The binder covers a patch of helices, loops and a short stretch of strand on an ABC-2 type transport system ATP-binding protein from Cytophagales. It is a mixed surface, with aromatic and aliphatic side chains lying among polar and charged ones.

Target sequence: MIEIQNLSFGYAKNKPVFKNLNLSLKAGNIYGLLGENGSGKSSLMKIMAGLLFPQEGSCVVEGYRAQHREPGFLREMFFLPEEFHVSDLPLKDFVRTNAPFYPNFSQEQFQLYLKEFNIAEAENLSKLSYGQKKKVLIAFGIATNTHLLIMDEPTNGLDIPSKSQFRKVIASAIDENRVIIISTHQVRDLSGLIDPIIVIDQQEIIFNELLDDVSEKLSFRLLTKITEEDKVLYSEHSLKGTAAVLENTTGDFTKVDLELLFNAVLANKGRIREIFSDKKVAEDFQGE

The starting design is an 82-residue minibinder: MDPEELRKLIIEVLVELQEKEDKKKYLKIAIKEIKKEFPDLPYSDVRLYLKSQAEMYGFDISIVKKLLEEIEEEEEEEEEEE

Structure prediction before any mutation:
């Protein structure tokens, strides 16, 4: 569980990045953190990893304030930044140096993930390409079995086969005690992998919803003609017609199109927020 | 080696390093202190642990790597002159 409460942060006094930010993340989920470049994705992830220090409020991960970087927090958090650097070592020495800091590290899982990525266990990190080094770090991060796993643009720079390998590995990595957060501006890379969806725009969280709730409230359709009776929130022209996001007034579920959803949320923040601001039916403790 | 004790010491050094004005002098002393606590670790492993943990936890990696490289180069030059 991650709790961010009334958090304010900025790199400079007169240029805030976050102001009074609130966010709650529950274990057992792969969260997609979506946003355009410059929206605040990396800053938010770095705050959760204890790399940036909020001026106000708190970020608490399993009872630890992330900014304090206590050993109990650090052993349960793994962060893959978008731009990374690794020492020139044989892969076995990398593992020997880093794995002891993660009490739940699984050598067996690490070897299985390296095999999925077609990376030989005997390799030297200095001889691997940037993409291969990223796969090693992804495999290692998953194999730590930390309760918090954060990946900033992990598919950026990967070819299509490598993105497919990544999806298989991440799908196997989730369990009921783990929070996985994956950021991207290339939303299609995470289709079918993530739930819930978080959208950050201009340093604000403007969307945080489960895919089932999205399907309940929105429809994703390919239309040949749009009428005024259609409650269109967003549309894009294509060769096959108009791809549209509409309010779901019929009760029929359509498959969520993550890229279309992301664009709709950015284009129509106000109406989307109204649609999702309805309270869920609370448990009724009164029947008298 | 007790990994939890080593990790605590490494993290403490990296946190303190951020606030020091003479970072290189502080880090030289800190490396010797770590070596005292863990005498079976070669200096190369101590430097590697500092680098690794700075990478993993996103301390200012460019500064840490630069300082460790400068310290290693100075030690090599001192050995050659002797």
């Amino acid at each position: 569980m991650i709790e961010i409460q009334n958090l304010s942060f900025g790199y400079a006094k007169n240029k805030p990045v976050f102001k009074n930010l609130n966010l709650s993340l529950k274990a057992g989920n792969i969260y997609g953190l979506l946003g355009e470049n410059g929206s605040g994705k990396s800053s938010l992830m770095k705050i959760m990893a204890g790399l940036l220090f909020p001026q106000e409020g708190s970020c608490v991960v399993e009872g630890y304030r992330a900014q304090h970087r206590e050993p109990g927090f650090l052993r349960e958090m793994f962060f893959l930044p978008e731009e990374f650097h690794v020492s020139d070592l044989p892969l076995k020495d990398f593992v020997r140096t880093n794995a002891p800091f993660y009490p739940n590290f699984s050598q067996e899982q690490f070897q299985l993930y390296l095999k999925e990525f077609n990376i030989a266990e005997a390799e030297n990190l200095s001889k691997l390409s940037y993409g291969q080094k990223k796969k090693v770090l992804i495999a290692f991060g998953i194999a730590t079995n930390t309760h918090l796993l954060i990946m900033d643009e992990p598919t950026n720079g990967l070819d299509i086969p490598s993105k497919s390998q990544f999806r298989k590995v991440i799908a196997s990595a989730i369990d009921e005690n783990r929070v996985i957060i994956i950021s991207t501006h290339q939303v299609r890379d995470l289709s079918g992998l993530i739930d819930p969806i978080i959208v950050i725009d201009q340093q604000e969280i403007i969307f945080n919803e489960l895919l089932d709730d999205v399907s309940e409230k929105l429809s994703f359709r390919l239309l040949t003609k749009i009428t005024e009776e259609d409650k269109v929130l967003y549309s894009e022209h294509s060769l096959k017609g108009t791809a549209a996001v509409l309010e779901n007034t019929t009760g029929d579920f359509t498959k969520v199109d993550l890229e279309l959803l992301f664009n709709a949320v950015l284009a129509n923040k106000g109406r989307i927020r109204e649609i999702f601001s309805d309270k869920k039916v609370a448990e009724d403790f009164q029947g008298e | 080696m007790d990994p939890e004790e080593l990790r605590k010491l490494i993290i403490e050094v990296l946190v303190e390093l951020q606030e020091k004005e003479d970072k290189k002098k502080y880090l030289k002393i800190a490396i010797k202190e770590i070596k005292k606590e863990f005498p079976d670790l070669p200096y190369s492993d101590v430097r590697l642990y500092l680098k690794s943990q700075a990478e993993m936890y996103g301390f200012d990696i460019s500064i840490v790597k630069k300082l460790l490289e400068e310290i290693e180069e100075e030690e090599e030059e001192e050995e050659e002159e002797e």

Every structure here, and every gain, loss or tie in binding, is computed rather than measured. Each variant is built on and compared with the parent sequence, meaning the best design so far.

## Variant 1: E12D

Glu12 sits in the binder's helix 1, with no contacts to describe because the starting design cannot be placed reliably on the target. Is E12D good or bad for binding?

Prediction: Good. Asp12 forms a salt bridge with the target's Arg69. Aspartate carries the same charge on a shorter side chain, which may hold it in a better place for the pairing. E12D joins the parent sequence.

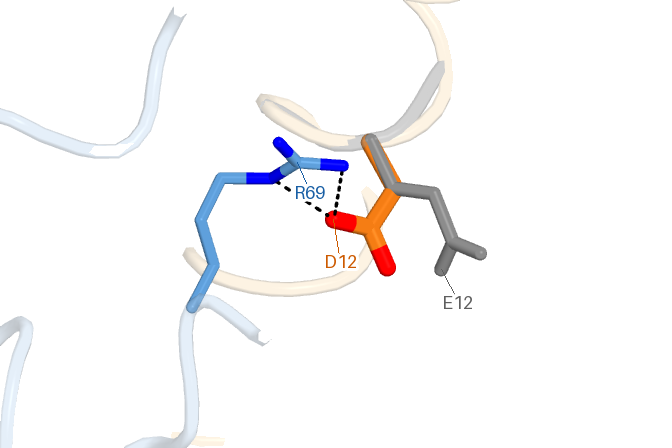
E12D beside target Arg69, with the old binder laid onto the new pose, the old side chain gray, the new one orange and the target residue blue. These views use one predicted model apiece and draw its polar contacts as dashes; the discussion ignores those that don't recur across predictions.

## Variant 2: Y57L

In the binder's helix 3, Tyr57 rests against the target's Leu51 and Phe79. Is the Y57L variant the better binder?

Prediction: Yes, far better. Leu57 keeps the Leu51 contact, though packing against Phe79 fades, as does that of binder Arg7 against target Leu74. Perhaps leucine fits this hydrophobic spot more easily than a bulky ring with a hydroxyl. Y57L is carried forward.

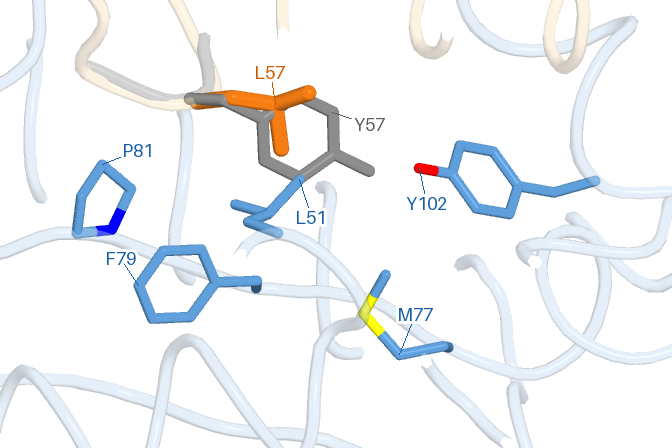
Y57L with target Leu51, Phe79 and Pro81.

## Variant 3: I11H

Ile11, on the binder's helix 1, lies against target Leu74. How does I11H look for binding?

Prediction: Very poor; binding deteriorates sharply. His11 still meets Leu74, and binder Arg7 regains its packing there, so lost contacts are no explanation. A polar ring may be costly to bury beside leucine. Ile11 stays.

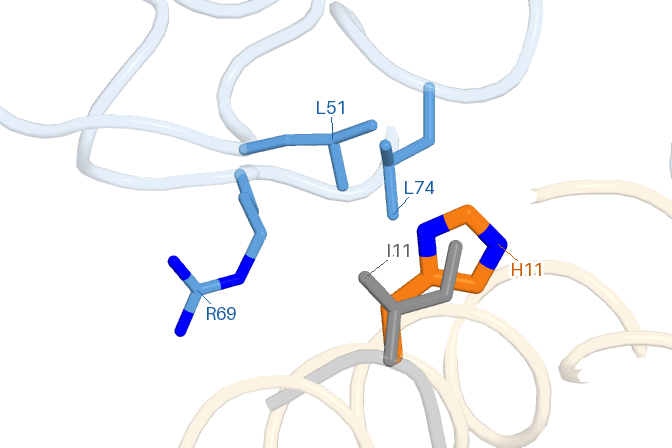
I11H among target Leu51, Arg69 and Leu74.

## Variant 4: D12E

Binder Asp12 pairs with target Arg69. Does binding get worse or better when D12E restores the original glutamate?

Prediction: Much worse, most likely. Glu12 only grazes Arg69. Binder Lys8 also trades its hydrogen bond to the backbone of target His68 for a salt bridge with Glu70. The extra methylene seems to upset the local geometry even though the charge is unchanged, and Asp12 is kept.

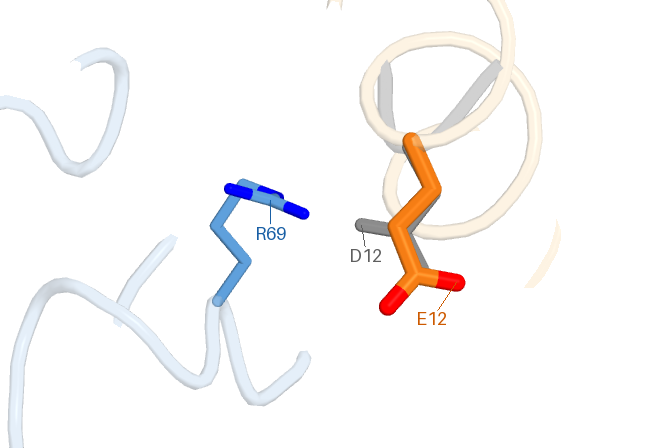
D12E next to target Arg69.

## Variant 5: E5Q and E55D

The binder's Glu5, in helix 1, just brushes target Pro71. Its Glu55, in helix 3, lies along target His85, Val86 and Ser87, hydrogen bonding backbone to backbone with His85 and to both the backbone and side chain of Ser87. Are E5Q and E55D together good or bad for binding?

Prediction: Bad. Gln5 remains peripheral, while Asp55 holds His85 but loses Val86 and Ser87. Aspartate's shorter reach is the likely cause, though the mutations are not tested separately. Neither is kept.

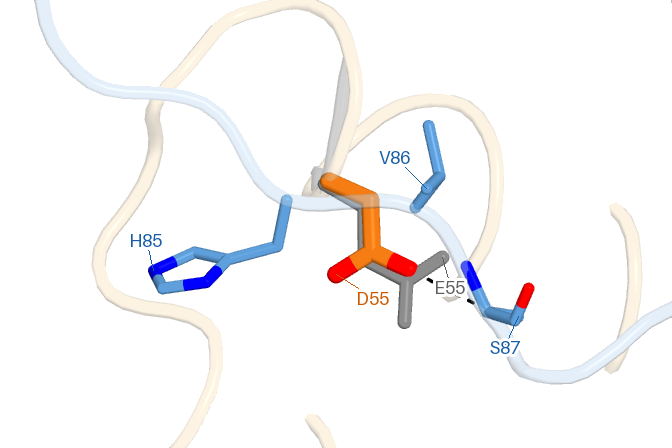
E55D along target His85, Val86 and Ser87.

## Variant 6: R7W

From helix 1, binder Arg7 leans on target Phe101 and Tyr102 and hydrogen bonds to Tyr102 and the Leu74 backbone. Does R7W make a better binder?

Prediction: No, a far worse one. Trp7 contacts Leu74 and Phe101 but makes none of those hydrogen bonds. Binder Pro3 comes off Phe101, and binder Ile11 shifts from target Leu74 to Arg69, suggesting that the large indole crowds its neighbors. The parent sequence stands.

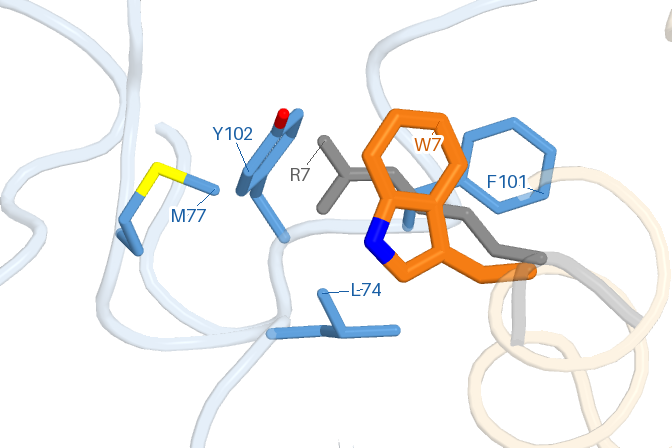
R7W with target Leu74, Phe101 and Tyr102.

## Variant 7: P3Y and R7H

Early in helix 1, binder Pro3 sits against target Pro100 and Phe101, a turn from Arg7 and its contacts with target Leu74, Phe101 and Tyr102. How do P3Y and R7H look together?

Prediction: Promising; binding improves. Tyr3 and His7 preserve the packing at their positions, although arginine's hydrogen bonds go. Elsewhere, binder Leu6 reaches Phe101, and binder Lys8 and Ser52 gain hydrogen bonds to the target's Arg69 backbone and Asn98, respectively. Rings of moderate size may suit this aromatic patch, but neither mutation can be credited alone. Both enter the parent sequence.

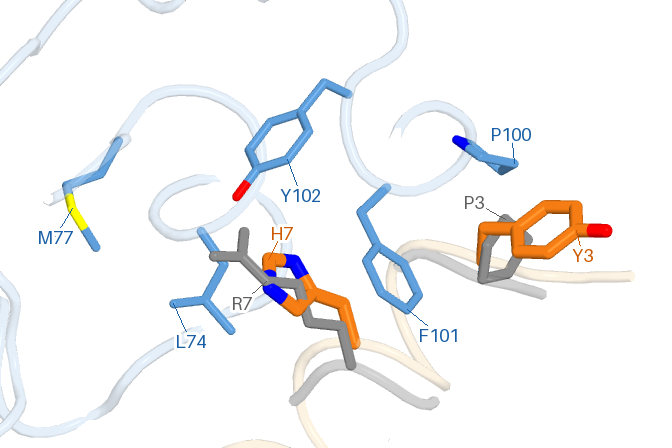
P3Y and R7H near target Pro100, Phe101 and Tyr102.

## Variant 8: S52Q

Ser52, in the binder's helix 3, hydrogen bonds to target Asn98. Does binding get worse or better with S52Q?

Prediction: Most likely neither. The longer Gln52 bonds to both Thr97 and Asn98, and binder Leu57 settles against target Leu51 and Phe79. However, binder Leu48 and Gln53 lose their packing against target Thr97 and Phe101, respectively. The changes may cancel, and Ser52 stays.

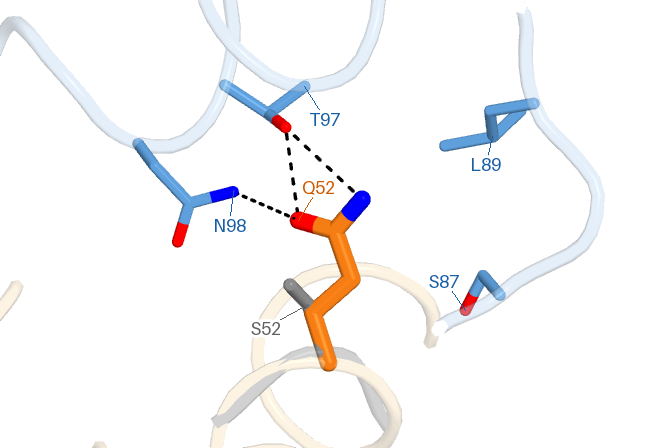
S52Q with target Thr97 and Asn98.

## Variant 9: V13T

Val13, in the binder's helix 1, has no lasting contact with the target. Good or bad for binding: V13T?

Prediction: Neither good nor bad. Thr13 is similar in shape and also stays off the target, so its hydroxyl probably has little to affect. Valine is retained.

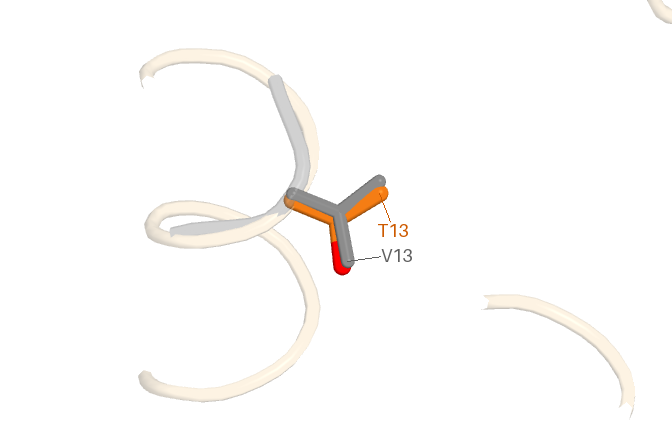
V13T, with no target residue near enough to draw.

## Variant 10: Y3F and E5L

Binder Tyr3 covers target Pro100 and Phe101, while binder Glu5 skims Pro71. Is the variant with Y3F and E5L the better binder?

Prediction: No, it is comparable. Phe3 packs as tyrosine does, Leu5 has no stable partner, and binder Val15 picks up target Leu51. The tyrosine hydroxyl looks dispensable, but neither mutation is adopted.

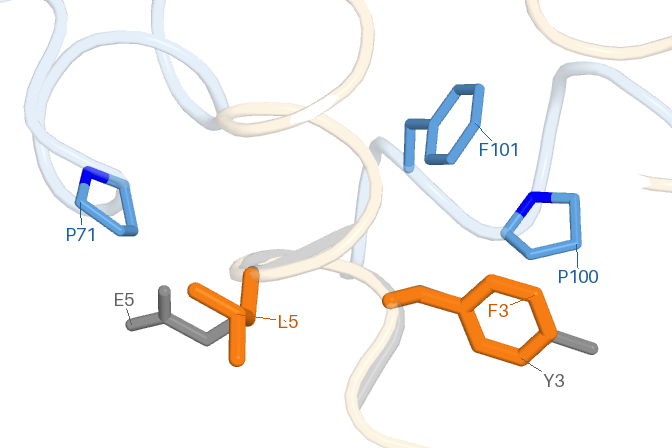
Y3F and E5L with target Pro71, Pro100 and Phe101.

## Variant 11: E55L and L57R

Binder Glu55 is hydrogen bonded to the target loop at His85 and Ser87, and binder Leu57 now only lightly touches target Leu51, Phe79 and Pro81. How do E55L and L57R look for binding?

Prediction: Poor; binding weakens. Leu55 lies against target Phe84 and Val86 with no hydrogen bonds to the loop, and Arg57 meets Leu51. Among other shifts, binder Met56 leaves target Leu137. Either the missing bonds or a charge in a hydrophobic spot could be responsible. Both mutations are dropped.

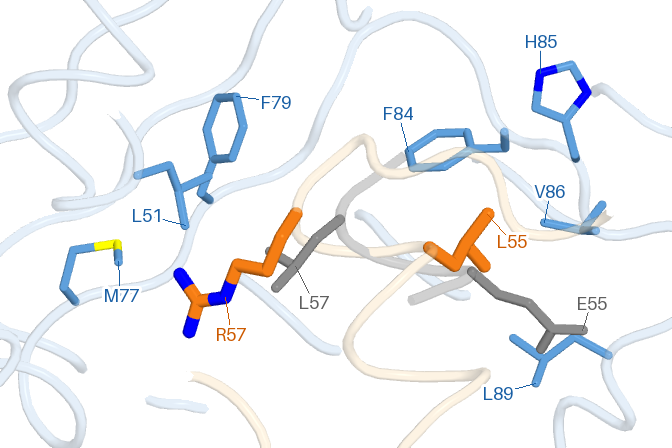
E55L and L57R with target Leu51, Phe84, His85 and Val86.

## Variant 12: P42K

Pro42 lies in a binder loop and has no regular partner on the target. Does P42K make binding worse or better?

Prediction: Neither, most likely. Lys42 finds no partner either, and the added charge and flexibility appear to matter little here. The parent sequence keeps proline.

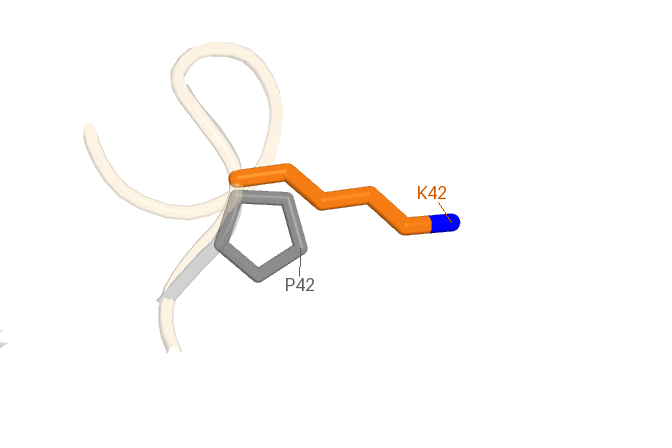
P42K, with no target residue within drawing distance.

## Variant 13: Y3M and E55Q

Binder Tyr3 rests on target Pro100 and Phe101, and binder Glu55 holds the loop from His85 to Ser87. Are Y3M and E55Q good or bad for binding?

Prediction: Bad. Met3 keeps the same partners. Gln55 retains Val86 and the bond to the Ser87 backbone, but loses His85 and the bond to the serine side chain. Binder Met56 also moves from target Leu137 to Phe140. A neutral amide may serve this loop less well than a carboxylate, though Y3M could contribute. Neither is carried forward.

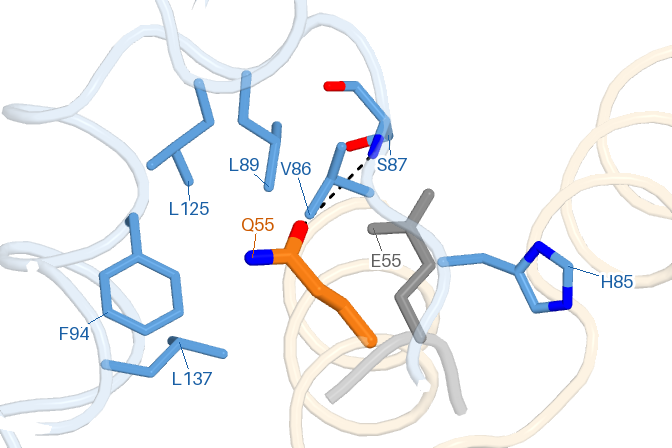
E55Q beside target His85, Val86 and Ser87.

## Variant 14: L9E

Leu9 belongs to the binder's helix 1 but makes no persistent target contact. Is L9E the better binder?

Prediction: No, about the same. Glu9 also stays clear of the target, which probably explains why its charge is tolerated. Binder Val15 gains a contact with target Leu51 to no evident benefit, and Leu9 remains.

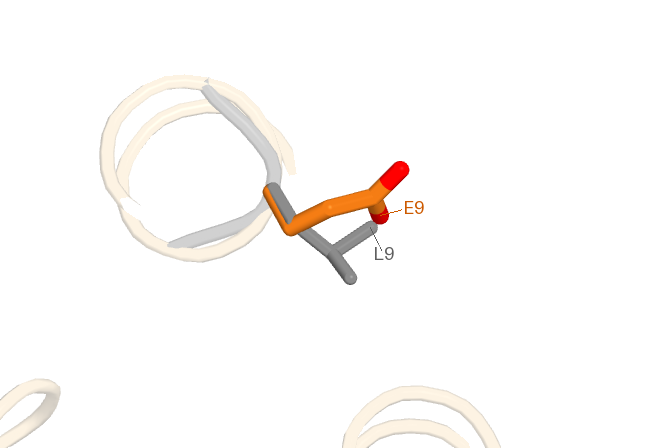
L9E, with no target residue close enough to show.

## Variant 15: K8E and I11V

In helix 1, binder Lys8 stretches over target Pro71 and Leu74 and hydrogen bonds to the backbone of His68 and Arg69. Binder Ile11 now just brushes Leu51, Arg69 and Leu74. How do K8E and I11V look?

Prediction: Very poor; binding falls steeply. Glu8 keeps only Pro71, while Val11 sits against Leu74, and binder Met56 again swaps target Leu137 for Phe140. Glutamate cannot donate hydrogen bonds to backbone carbonyls as lysine can, a plausible cause, although the smaller valine may share the blame. The parent sequence is unchanged.

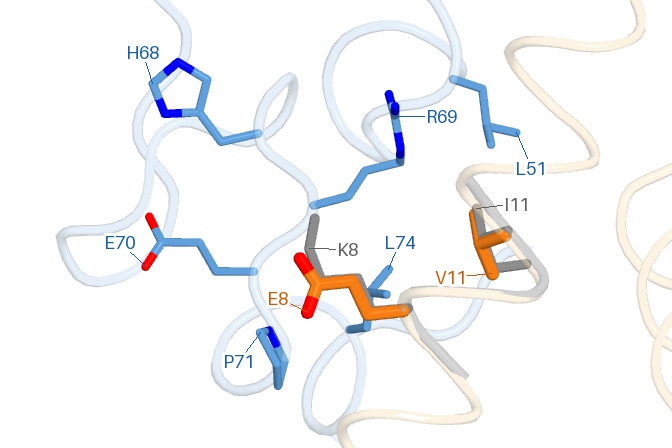
K8E and I11V with target His68, Arg69, Pro71 and Leu74.

## Variant 16: F59M

Phe59, in a binder loop, makes glancing contact with target Leu51. Does binding get worse or better with F59M?

Prediction: Most likely neither. Met59 touches Leu51 just as lightly, and binder Met56 loses its packing against target Asn98. This edge position seems not to need a ring, but without a gain Phe59 stays.

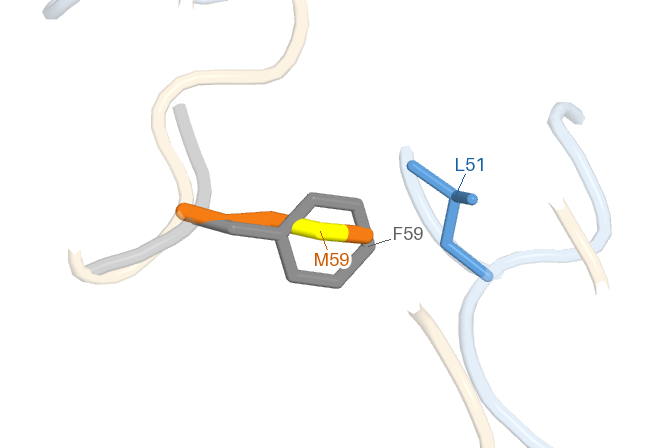
F59M near target Leu51.

## Variant 17: L57V

Binder Leu57 sits at the fringe of target Leu51, Phe79 and Pro81. Is L57V good or bad for binding?

Prediction: Very bad. Val57 does contact Leu51, but the wider interface shifts. Binder Glu55 loses its backbone bond with target His85 and its packing against Ser87, and binder Glu4 no longer lies against target Arg75. New contacts, including a salt bridge from binder Asp45 to target Arg96, do not compensate. Short, beta-branched valine is less at home in a helix than leucine and may alter how helix 3 sits. Leu57 is kept.

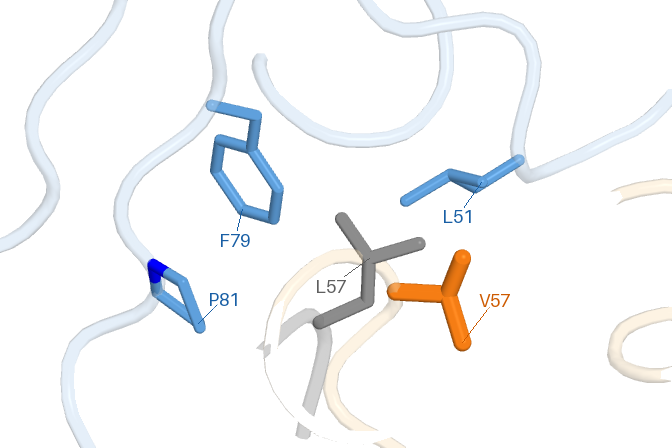
L57V with target Leu51, Phe79 and Pro81.

## What this target wants

The best design is variant 7, which carries P3Y, R7H, E12D and Y57L. It has a confidently modelled interface and is predicted to bind far better than the starting design.

Final sequence: MDYEELHKLIIDVLVELQEKEDKKKYLKIAIKEIKKEFPDLPYSDVRLYLKSQAEMLGFDISIVKKLLEEIEEEEEEEEEEE

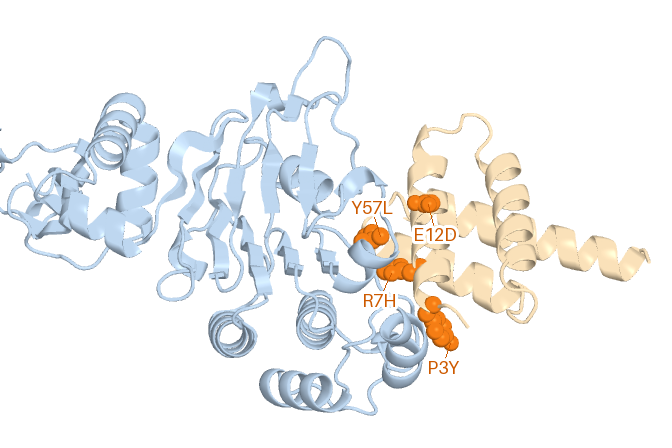
The final complex, with the target pale blue, the binder pale orange and the side chains that differ from the start as orange spheres.

Binder helices 1 and 3 carry most of the interface. On helix 1, the predictions favor a short acid, Asp12, opposite target Arg69, along with a hydrophobic Ile11 and a hydrogen bond donor, Lys8, reaching the backbone of target His68 and Arg69. They favor Tyr3 and His7 as a pair over target Pro100, Phe101 and Tyr102, with phenylalanine apparently acceptable at position 3. Binder Glu4 adds a salt bridge to target Arg75.

On helix 3, they favor leucine at position 57 near target Leu51, and glutamate at 55 against the target loop from His85 to Ser87, although Glu55 is only ever replaced alongside another mutation. Binder Ser52 and Gln53 hydrogen bond to target Asn98, while binder Met56, never varied, nestles among target Phe78, Phe94 and Leu137.

The predictions argue against tryptophan at binder position 7, histidine at 11, glutamate at 12, and tyrosine or valine at 57. The mutations tried at peripheral positions 9, 13, 42 and 59 make little difference. At the interface, side chain length and shape deserve as much care as charge, since a single methylene can change predicted binding greatly.